# Side-chain replacements in a minibinder against von Willebrand factor A domain-containing protein 5A

The binder covered a mostly helical surface of von Willebrand factor A domain-containing protein 5A from Muraenolepis orangiensis, where exposed hydrophobic side chains lay among acidic residues and lysines. All structures and outcomes described here were computed predictions, and none was tested experimentally.

Target sequence, possibly a single domain: MGDGASSVESCEFDDYEESCEFDESADEPSQAPKDPMLQLVSLQRASGSWLLESPLATALGKTLQEVESSKPESVSPEVWATVLAVTWLHGFKMDAQVEWEFLAMKAVSWLHGEKVPCLTECLRAGNLLLGCQVQESSMGM

Starting binder sequence: SERERRREASRILFAIYSFLDYVAFLIGKAEKMMGGDIRSRLRSLRKETESTAREVLRLIKALQ

Modelled complex:
């Protein structure tokens, strides 16, 4: 038992155990990043859209599975991700609107170009998932 | 206070980032409408604008 070393052996052992990490359960899916808006805007593509991916779900305070299972069948994952991002900004970050409004305009322009047939339904589903009441006007409708 | 000044600077830089990103997007739209030398110049302008926006974003992250 190497307990007497001033943690040299423990550090190496801790590094190994850290990779095997007994706190796998500590990766709670509900953990929000320190600055979810910064994470969200950093993920936006030049087109104005977002990908349906784990870092996006984390910024929204959700697991990827929650986001994926809530997607309406009629829309692409990219459309869904983008609707969720715009909905989240309007639902939770109106106090900072000047910081993101142009990014949201770019996203809405992209959404309109996709000619989504059920954008109202997507907004309703997004509001339900995110727990907000964002109006259709946020999507340029 | 220094903390308050950093927060205000971050808000301003965030707004600047969003605006530059949108300007680059609009330049990109104009670029697609043009050809030849004008298109090439617009592409260069778009890329410079995008690079500036990325630097602003890096500054925001550094203020975290």
């Amino acid at each position: 038992m190497g307990d007497g070393a001033s943690s040299v052996e423990s550090c190496e052992f801790d590094d190994y155990e850290e990779s095997c990490e007994f706190d796998e359960s500590a990766d709670e899916p509900s953990q929000a990043p320190k600055d979810p808006m910064l994470q969200l805007v950093s993920l936006q593509r030049a087109s104005g859209s977002w990908l349906l991916e784990s870092p996006l779900a984390t910024a929204l305070g959700k697991t990827l599975q929650e986001v994926e299972s809530s997607k309406p069948e009629s829309v692409s994952p990219e459309v869904w991700a983008t609707v969720l991002a715009v909905t989240w900004l309007h639902g939770f970050k109106m106090d900072a609107q000047v910081e993101w409004e142009f990014l949201a305009m770019k996203a809405v322009s992209w959404l309109h170009g996709e000619k989504v047939p059920c954008l109202t339904e997507c907004l309703r589903a997004g509001n339900l998932l995110l727990g907000c009441q964002v109006q259709e006007s946020s999507m340029g409708m | 206070s220094e903390r308050e000044r950093r927060r205000e600077a971050s808000r301003i830089l965030f707004a600047i980032y969003s605006f530059l990103d949108y300007v680059a997007f609009l330049i990109g739209k104009a670029e697609k409408m043009m050809g030849g030398d004008i298109r090439s110049r617009l592409r260069s302008l778009r890329k410079e604008t995008e690079s500036t926006a990325r630097e602003v974003l890096r500054l925001i992250k550094a203020l975290q």

The 64-residue binder had two helices. The first ran across target L38, V41, E99, F102, L103 and K106, while the end of the second rested on target L38.

## Trial 1: F14I, F19H, D21V, K61Q

These replacements were predicted to be strongly deleterious, and the binder could not be placed reliably. Binder F14 had lain against target M37, L38, V41 and E99, and binder F19 against target F102. A shorter isoleucine and a more polar histidine may have covered these surfaces poorly, although neither was tested alone.

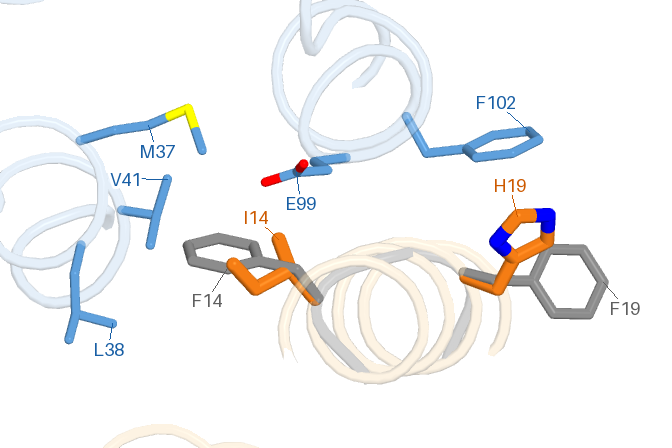
F14I and F19H overlaid on the earlier pose, with old side chains in gray, new ones in orange, and target M37, L38, V41, E99 and F102 in blue. Dashes in these pictures mark polar contacts in a single prediction; some don't hold up in repeat predictions, and the text doesn't count them.

## Trial 2: F14D, A15P, F19M, D21N

This set was predicted to destabilize the complex severely, leaving no dependable binding geometry. Aspartate at binder position 14 would bring a negative charge to the hydrophobic patch beside target E99. Binder A15 had only grazed target V98 and E99, but proline there could have distorted the first helix.

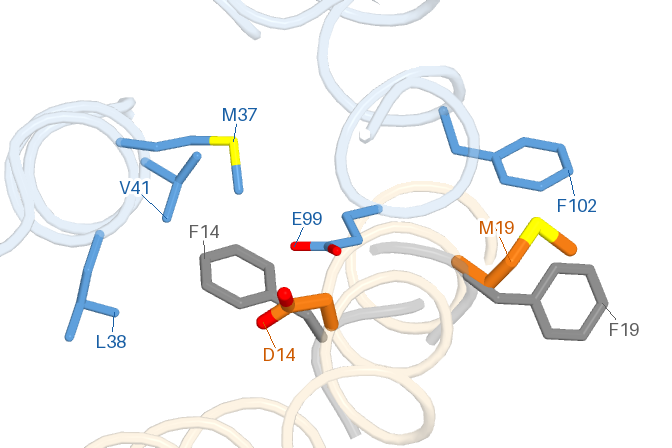
F14D and F19M on the earlier pose, near target L38, V41, E99 and F102.

## Trial 3: R11M, F25I, K61Y, Q64V

A large destabilization was predicted, with the binder's position uncertain. Binder R11 had rested on target E99, F25 on target K106, and Q64 had hydrogen-bonded to target D35. Methionine lacks arginine's complementary charge, isoleucine offers no flat ring, and valine cannot form that bond, so several losses may have combined.

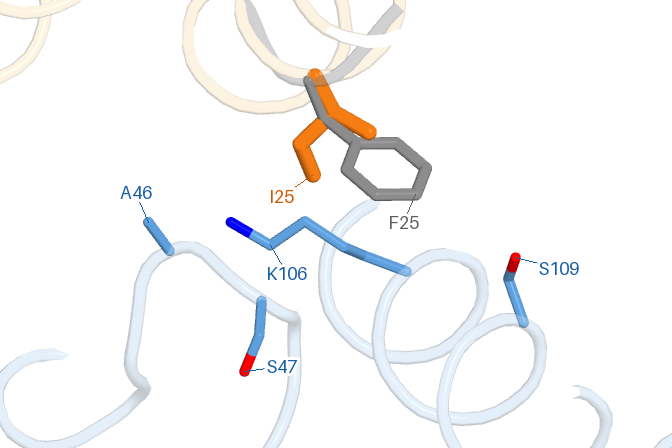
F25I on the earlier pose, beside target A46, S47, K106 and S109.

## Trial 4: F14E, D21E, Y22I, F25V

The combination was predicted to be highly deleterious and gave no reliable interface. It removed three aromatic side chains, including binder Y22, which had spanned target F102, M105 and K106. Smaller, β-branched residues probably covered less surface, and glutamate at binder position 14 may have been repelled by target E99.

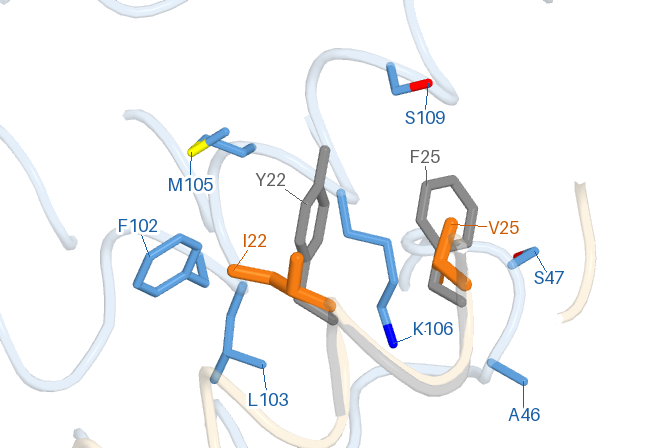
Y22I and F25V on the earlier pose, with target F102, M105, K106 and S109.

## Trial 5: R11E, A15E, D21S, I60M

These changes were predicted to destabilize the complex greatly, and docking became uncertain. Binder R11 and A15 had both lain near target E99, so two glutamates there plausibly caused repulsion. Any effects of binder D21 losing its salt bridge to target K106, or of I60M beside target L38, could not be separated.

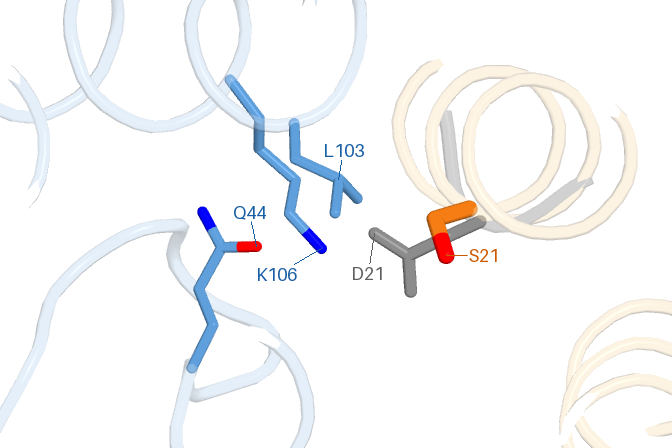
D21S on the earlier pose, near target Q44, L103 and K106.

## Trial 6: F14H, Y17F, S18I, D21Y

A strongly deleterious effect was predicted, with no trustworthy arrangement of the chains. Binder Y17, S18 and D21 had gathered around target L103, and S18 had hydrogen-bonded to the backbone of target E99. Isoleucine cannot make that side-chain bond and, together with the new tyrosine, may have crowded the site.

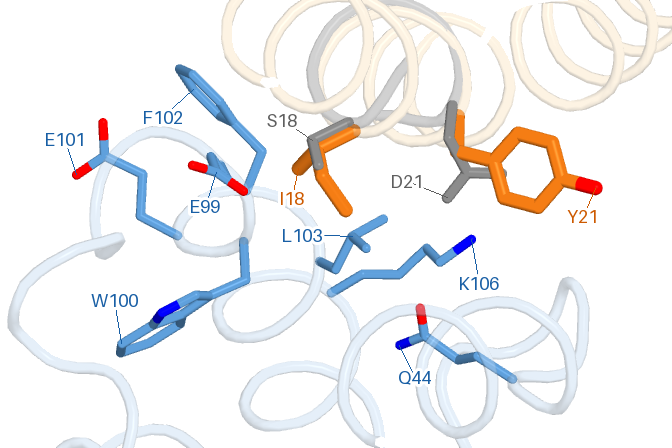
D21Y and S18I on the earlier pose, among target E99, F102, L103 and K106.

## Trial 7: S18D, Q64N

The pair was predicted to be severely destabilizing, leaving the interface unresolved. Unlike serine, charged aspartate cannot donate a side-chain hydrogen bond, which may have mattered against the backbone of target E99. Shortening binder Q64 could also have put target D35 out of reach.

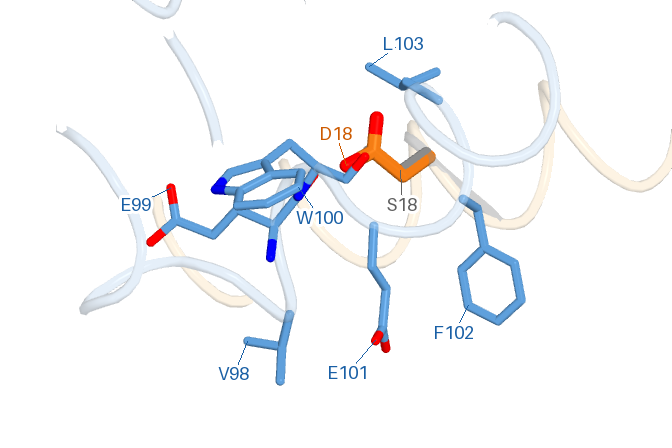
S18D on the earlier pose, beside target V98 through L103.

## Trial 8: F14P, K61M

These replacements were predicted to be deleterious. Binder P14 kept target L38 and E99 but lost target M37 and V41, while binder M61 stayed on target L38. The binder shifted: its Y17 reached target V41, and its S18 hydrogen bond moved from the backbone of target E99 to that of F102. Proline's small size and tendency to bend helices may explain the rearrangement.

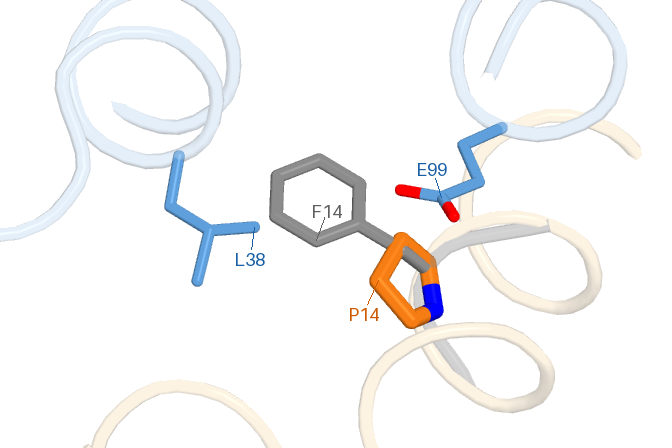
F14P near target L38 and E99, with the old binder overlaid on the new pose.

## Trial 9: R11H, F19W

This pair was predicted to be neutral and was not retained. Binder H11 preserved the contact with target E99 and added a hydrogen bond, while binder W19 lay on target F102 as phenylalanine had. Both sites appeared to tolerate residues that served the same partners.

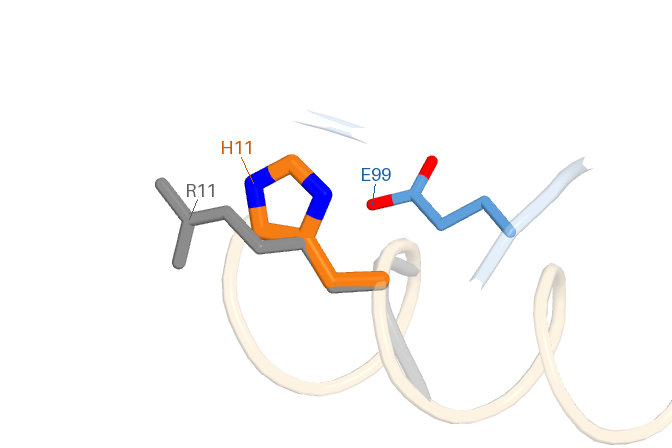
R11H beside target E99, with the old binder overlaid on the new pose.

## Trial 10: F14I, F25N, K61I, Q64R

The set was predicted to destabilize the complex sharply, and no credible placement emerged. The binder lost the rings that had covered the patch around target V41 and the side of target K106. Isoleucine and asparagine may have been too short to substitute, though the two changes beside target L38 could also have contributed.

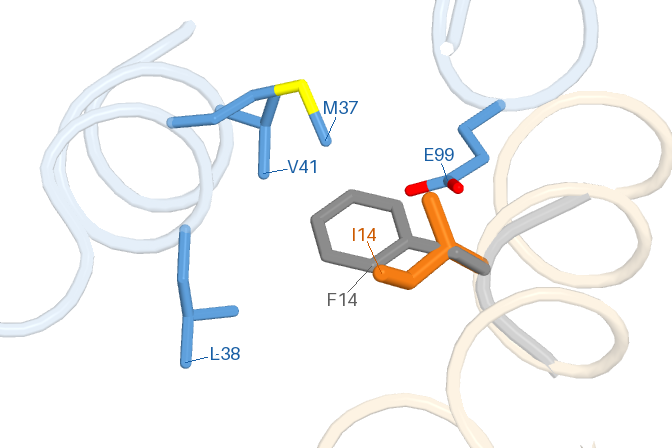
F14I on the earlier pose, facing target M37, L38, V41 and E99.

## Trial 11: Y17H, D21K

Together these were predicted to be strongly deleterious, with no well-defined binding mode. Binder D21 had paired with target K106, so lysine probably turned attraction into repulsion. Histidine at binder position 17 also offered less hydrophobic surface to target L103.

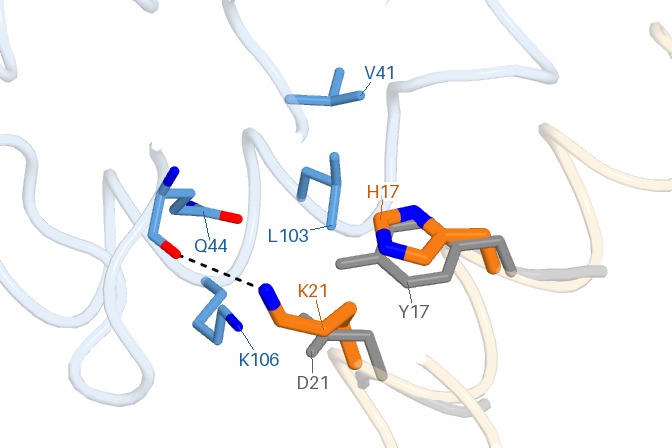
D21K and Y17H with target V41, Q44, L103 and K106.

## Trial 12: D21S, I27V

The pair was predicted to be beneficial and replaced the starting sequence as the best design so far. Binder S21 only brushed target L103 and K106, giving up the salt bridge, and binder position 27 had no persistent target contact before or after. Removing a charge beside target L103 may have outweighed the lost bridge, but I27V could share the credit. D21S had also appeared in trial 5, suggesting that its companions caused that decline.

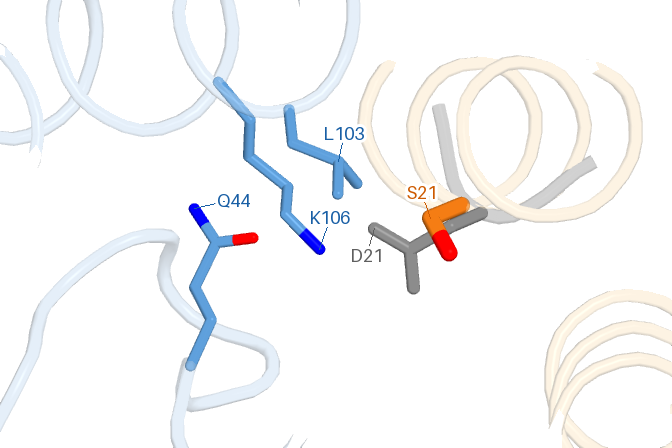
D21S with target Q44, L103 and K106.

## Trial 13: F14M, K61F

These replacements were predicted to stabilize the complex and were carried forward with D21S and I27V. Binder M14 held target L38, V41 and E99, though no longer M37. Binder F61 kept target L38 and added target S42. Flexible, unbranched methionine plausibly fitted the patch, while phenylalanine supplied a broader nonpolar face than lysine; their contributions were not separated.

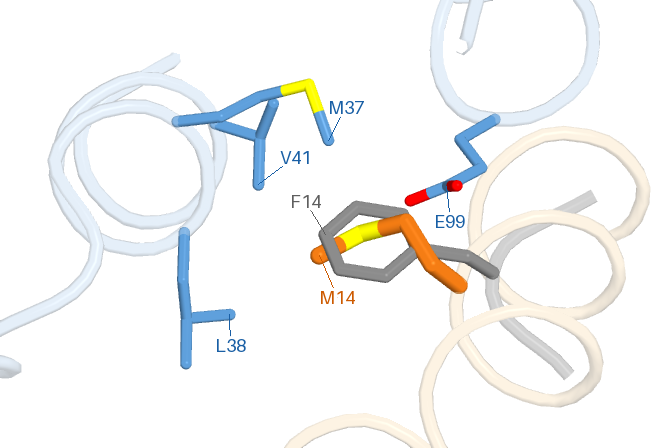
F14M with target M37, L38, V41 and E99.

## Trial 14: R11N, F25D

Relative to the best design so far, this pair was predicted to be highly deleterious. Binder N11 still touched target E99, but without a positive charge. Binder F25 had by now covered target K106 and S109, whereas D25 reached only K106. The binder moved, and its Y22 lost target K106. That lysine may have been more useful as a packing surface than as a charge partner.

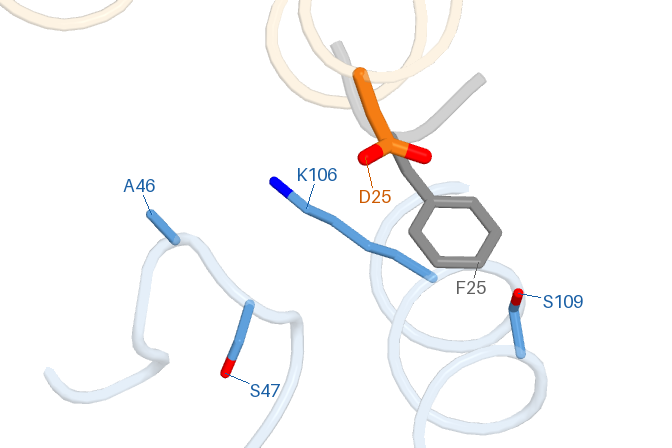
F25D with target A46, S47, K106 and S109.

## Trial 15: R11V, A15G, F25N, I60A

Severe destabilization was predicted, and the binder had no reliable position. Its R11, A15, F25 and I60 had contacted target E99, V98, K106 with S109, and L38, respectively. Every replacement was smaller, probably thinning the packing along the interface, and glycine may have loosened the helix.

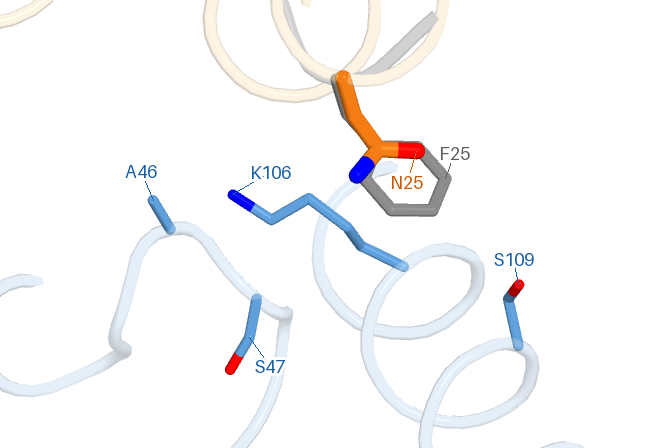
F25N on the earlier pose, near target A46, S47, K106 and S109.

## Trial 16: Y17L, F25W

The two changes were predicted to be strongly deleterious. Binder Y17 had rested on target L103, whereas L17 only skimmed target V41 and L103. Binder W25 retained target K106 and S109, but the pose shifted, bringing binder M14 onto target M37. Looser packing at position 17 or excess bulk at 25 may have contributed, although the contacts did not fully explain so large an effect.

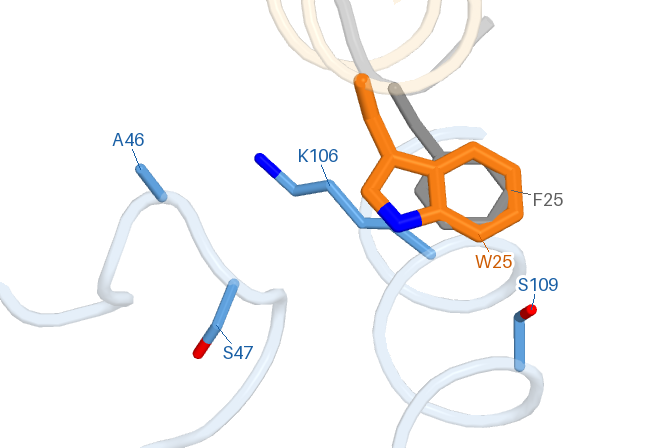
F25W with target A46, S47, K106 and S109.

## Trial 17: Y22F, F61M

This pair was predicted to destabilize the complex. Without the hydroxyl, binder F22 kept target F102 and M105 but lost target K106. Binder M61 made only glancing contact with target K34, L38 and S42, where the ring had packed against the latter two. Either loss could account for the decline.

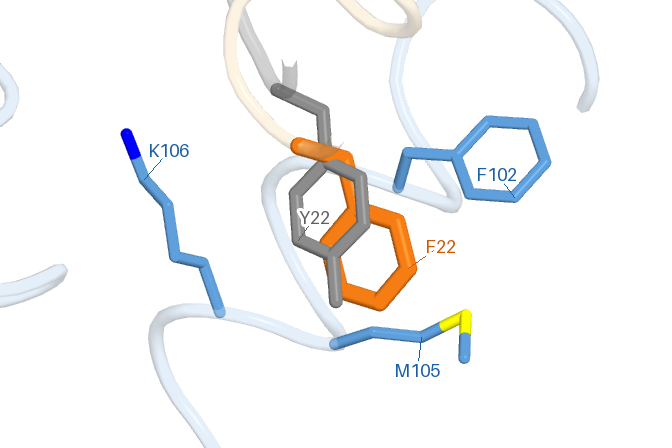
Y22F with target F102, M105 and K106.

## Trial 18: E8R, L42F, K47L, E48A

These replacements were predicted to be beneficial and were kept. Binder position 8 lay in the first helix and the others in the second, and none touched the target consistently before or after. The pose shifted, but direct contacts did not explain the gain. Altered packing within the binder, or a more positive charge facing an acidic target, might have helped.

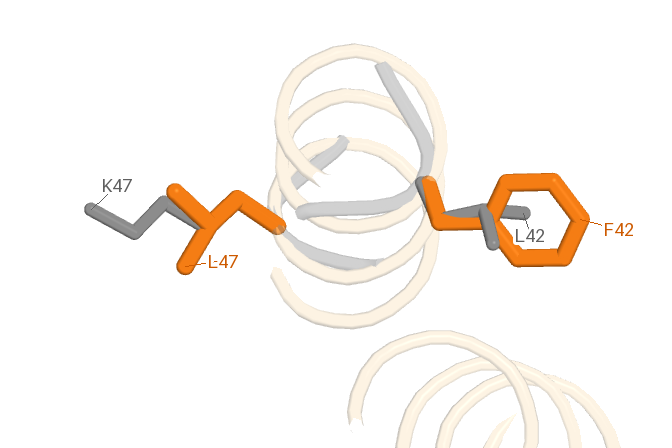
K47L and L42F, with the old binder overlaid on the new pose and no target residue near enough to draw.

## The resulting design

Best design overall: SERERRRRASRILMAIYSFLSYVAFLVGKAEKMMGGDIRSRFRSLRLATESTAREVLRLIFALQ

It carried E8R, F14M, D21S, I27V, L42F, K47L, E48A and K61F, which together were predicted to be strongly beneficial relative to the start. In its confidently modelled interface, binder F61 also reached target P33, and binder L57 met target S42. Binder Q64 lay on target L38 without its original hydrogen bond.

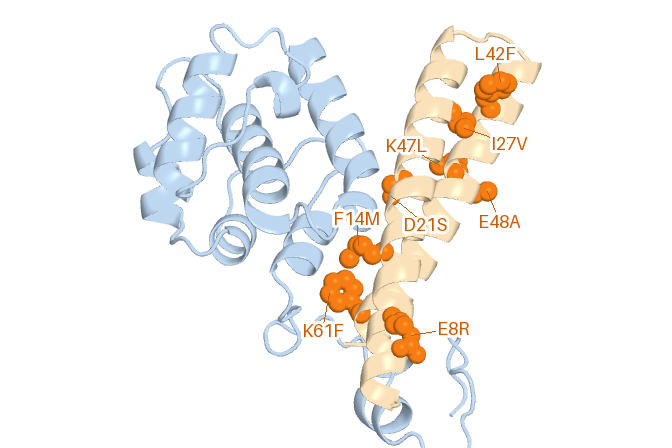
The whole final complex, with the target in pale blue, the binder in pale orange and side chains changed from the start as orange spheres.

## What the predictions favored

The predictions favored broad, largely nonpolar coverage of two adjoining patches. Around target L38, V41 and S42, this meant methionine or phenylalanine at binder position 14 and phenylalanine at 61, supported by binder L57, I60 and Q64. Along target F102 to S109, it meant the aromatic binder residues Y17, F19, Y22 and F25, with tryptophan apparently tolerated at 19. Near target E99, the favored binder had a small hydrogen-bonding serine at 18 and arginine, or comparably histidine, at 11. A small neutral residue sufficed at binder position 21, where the salt bridge was dispensable.

The predictions disfavored designs with acidic residues at binder positions 11, 14, 15, 18 or 25, lysine at 21, proline or glycine in the contacting stretch of the first helix, or smaller substitutes for the rings at 17, 19, 22 and 25. Tryptophan at 25 also fared poorly when paired with Y17L. Because every trial combined replacements, these preferences for single positions remained inferences.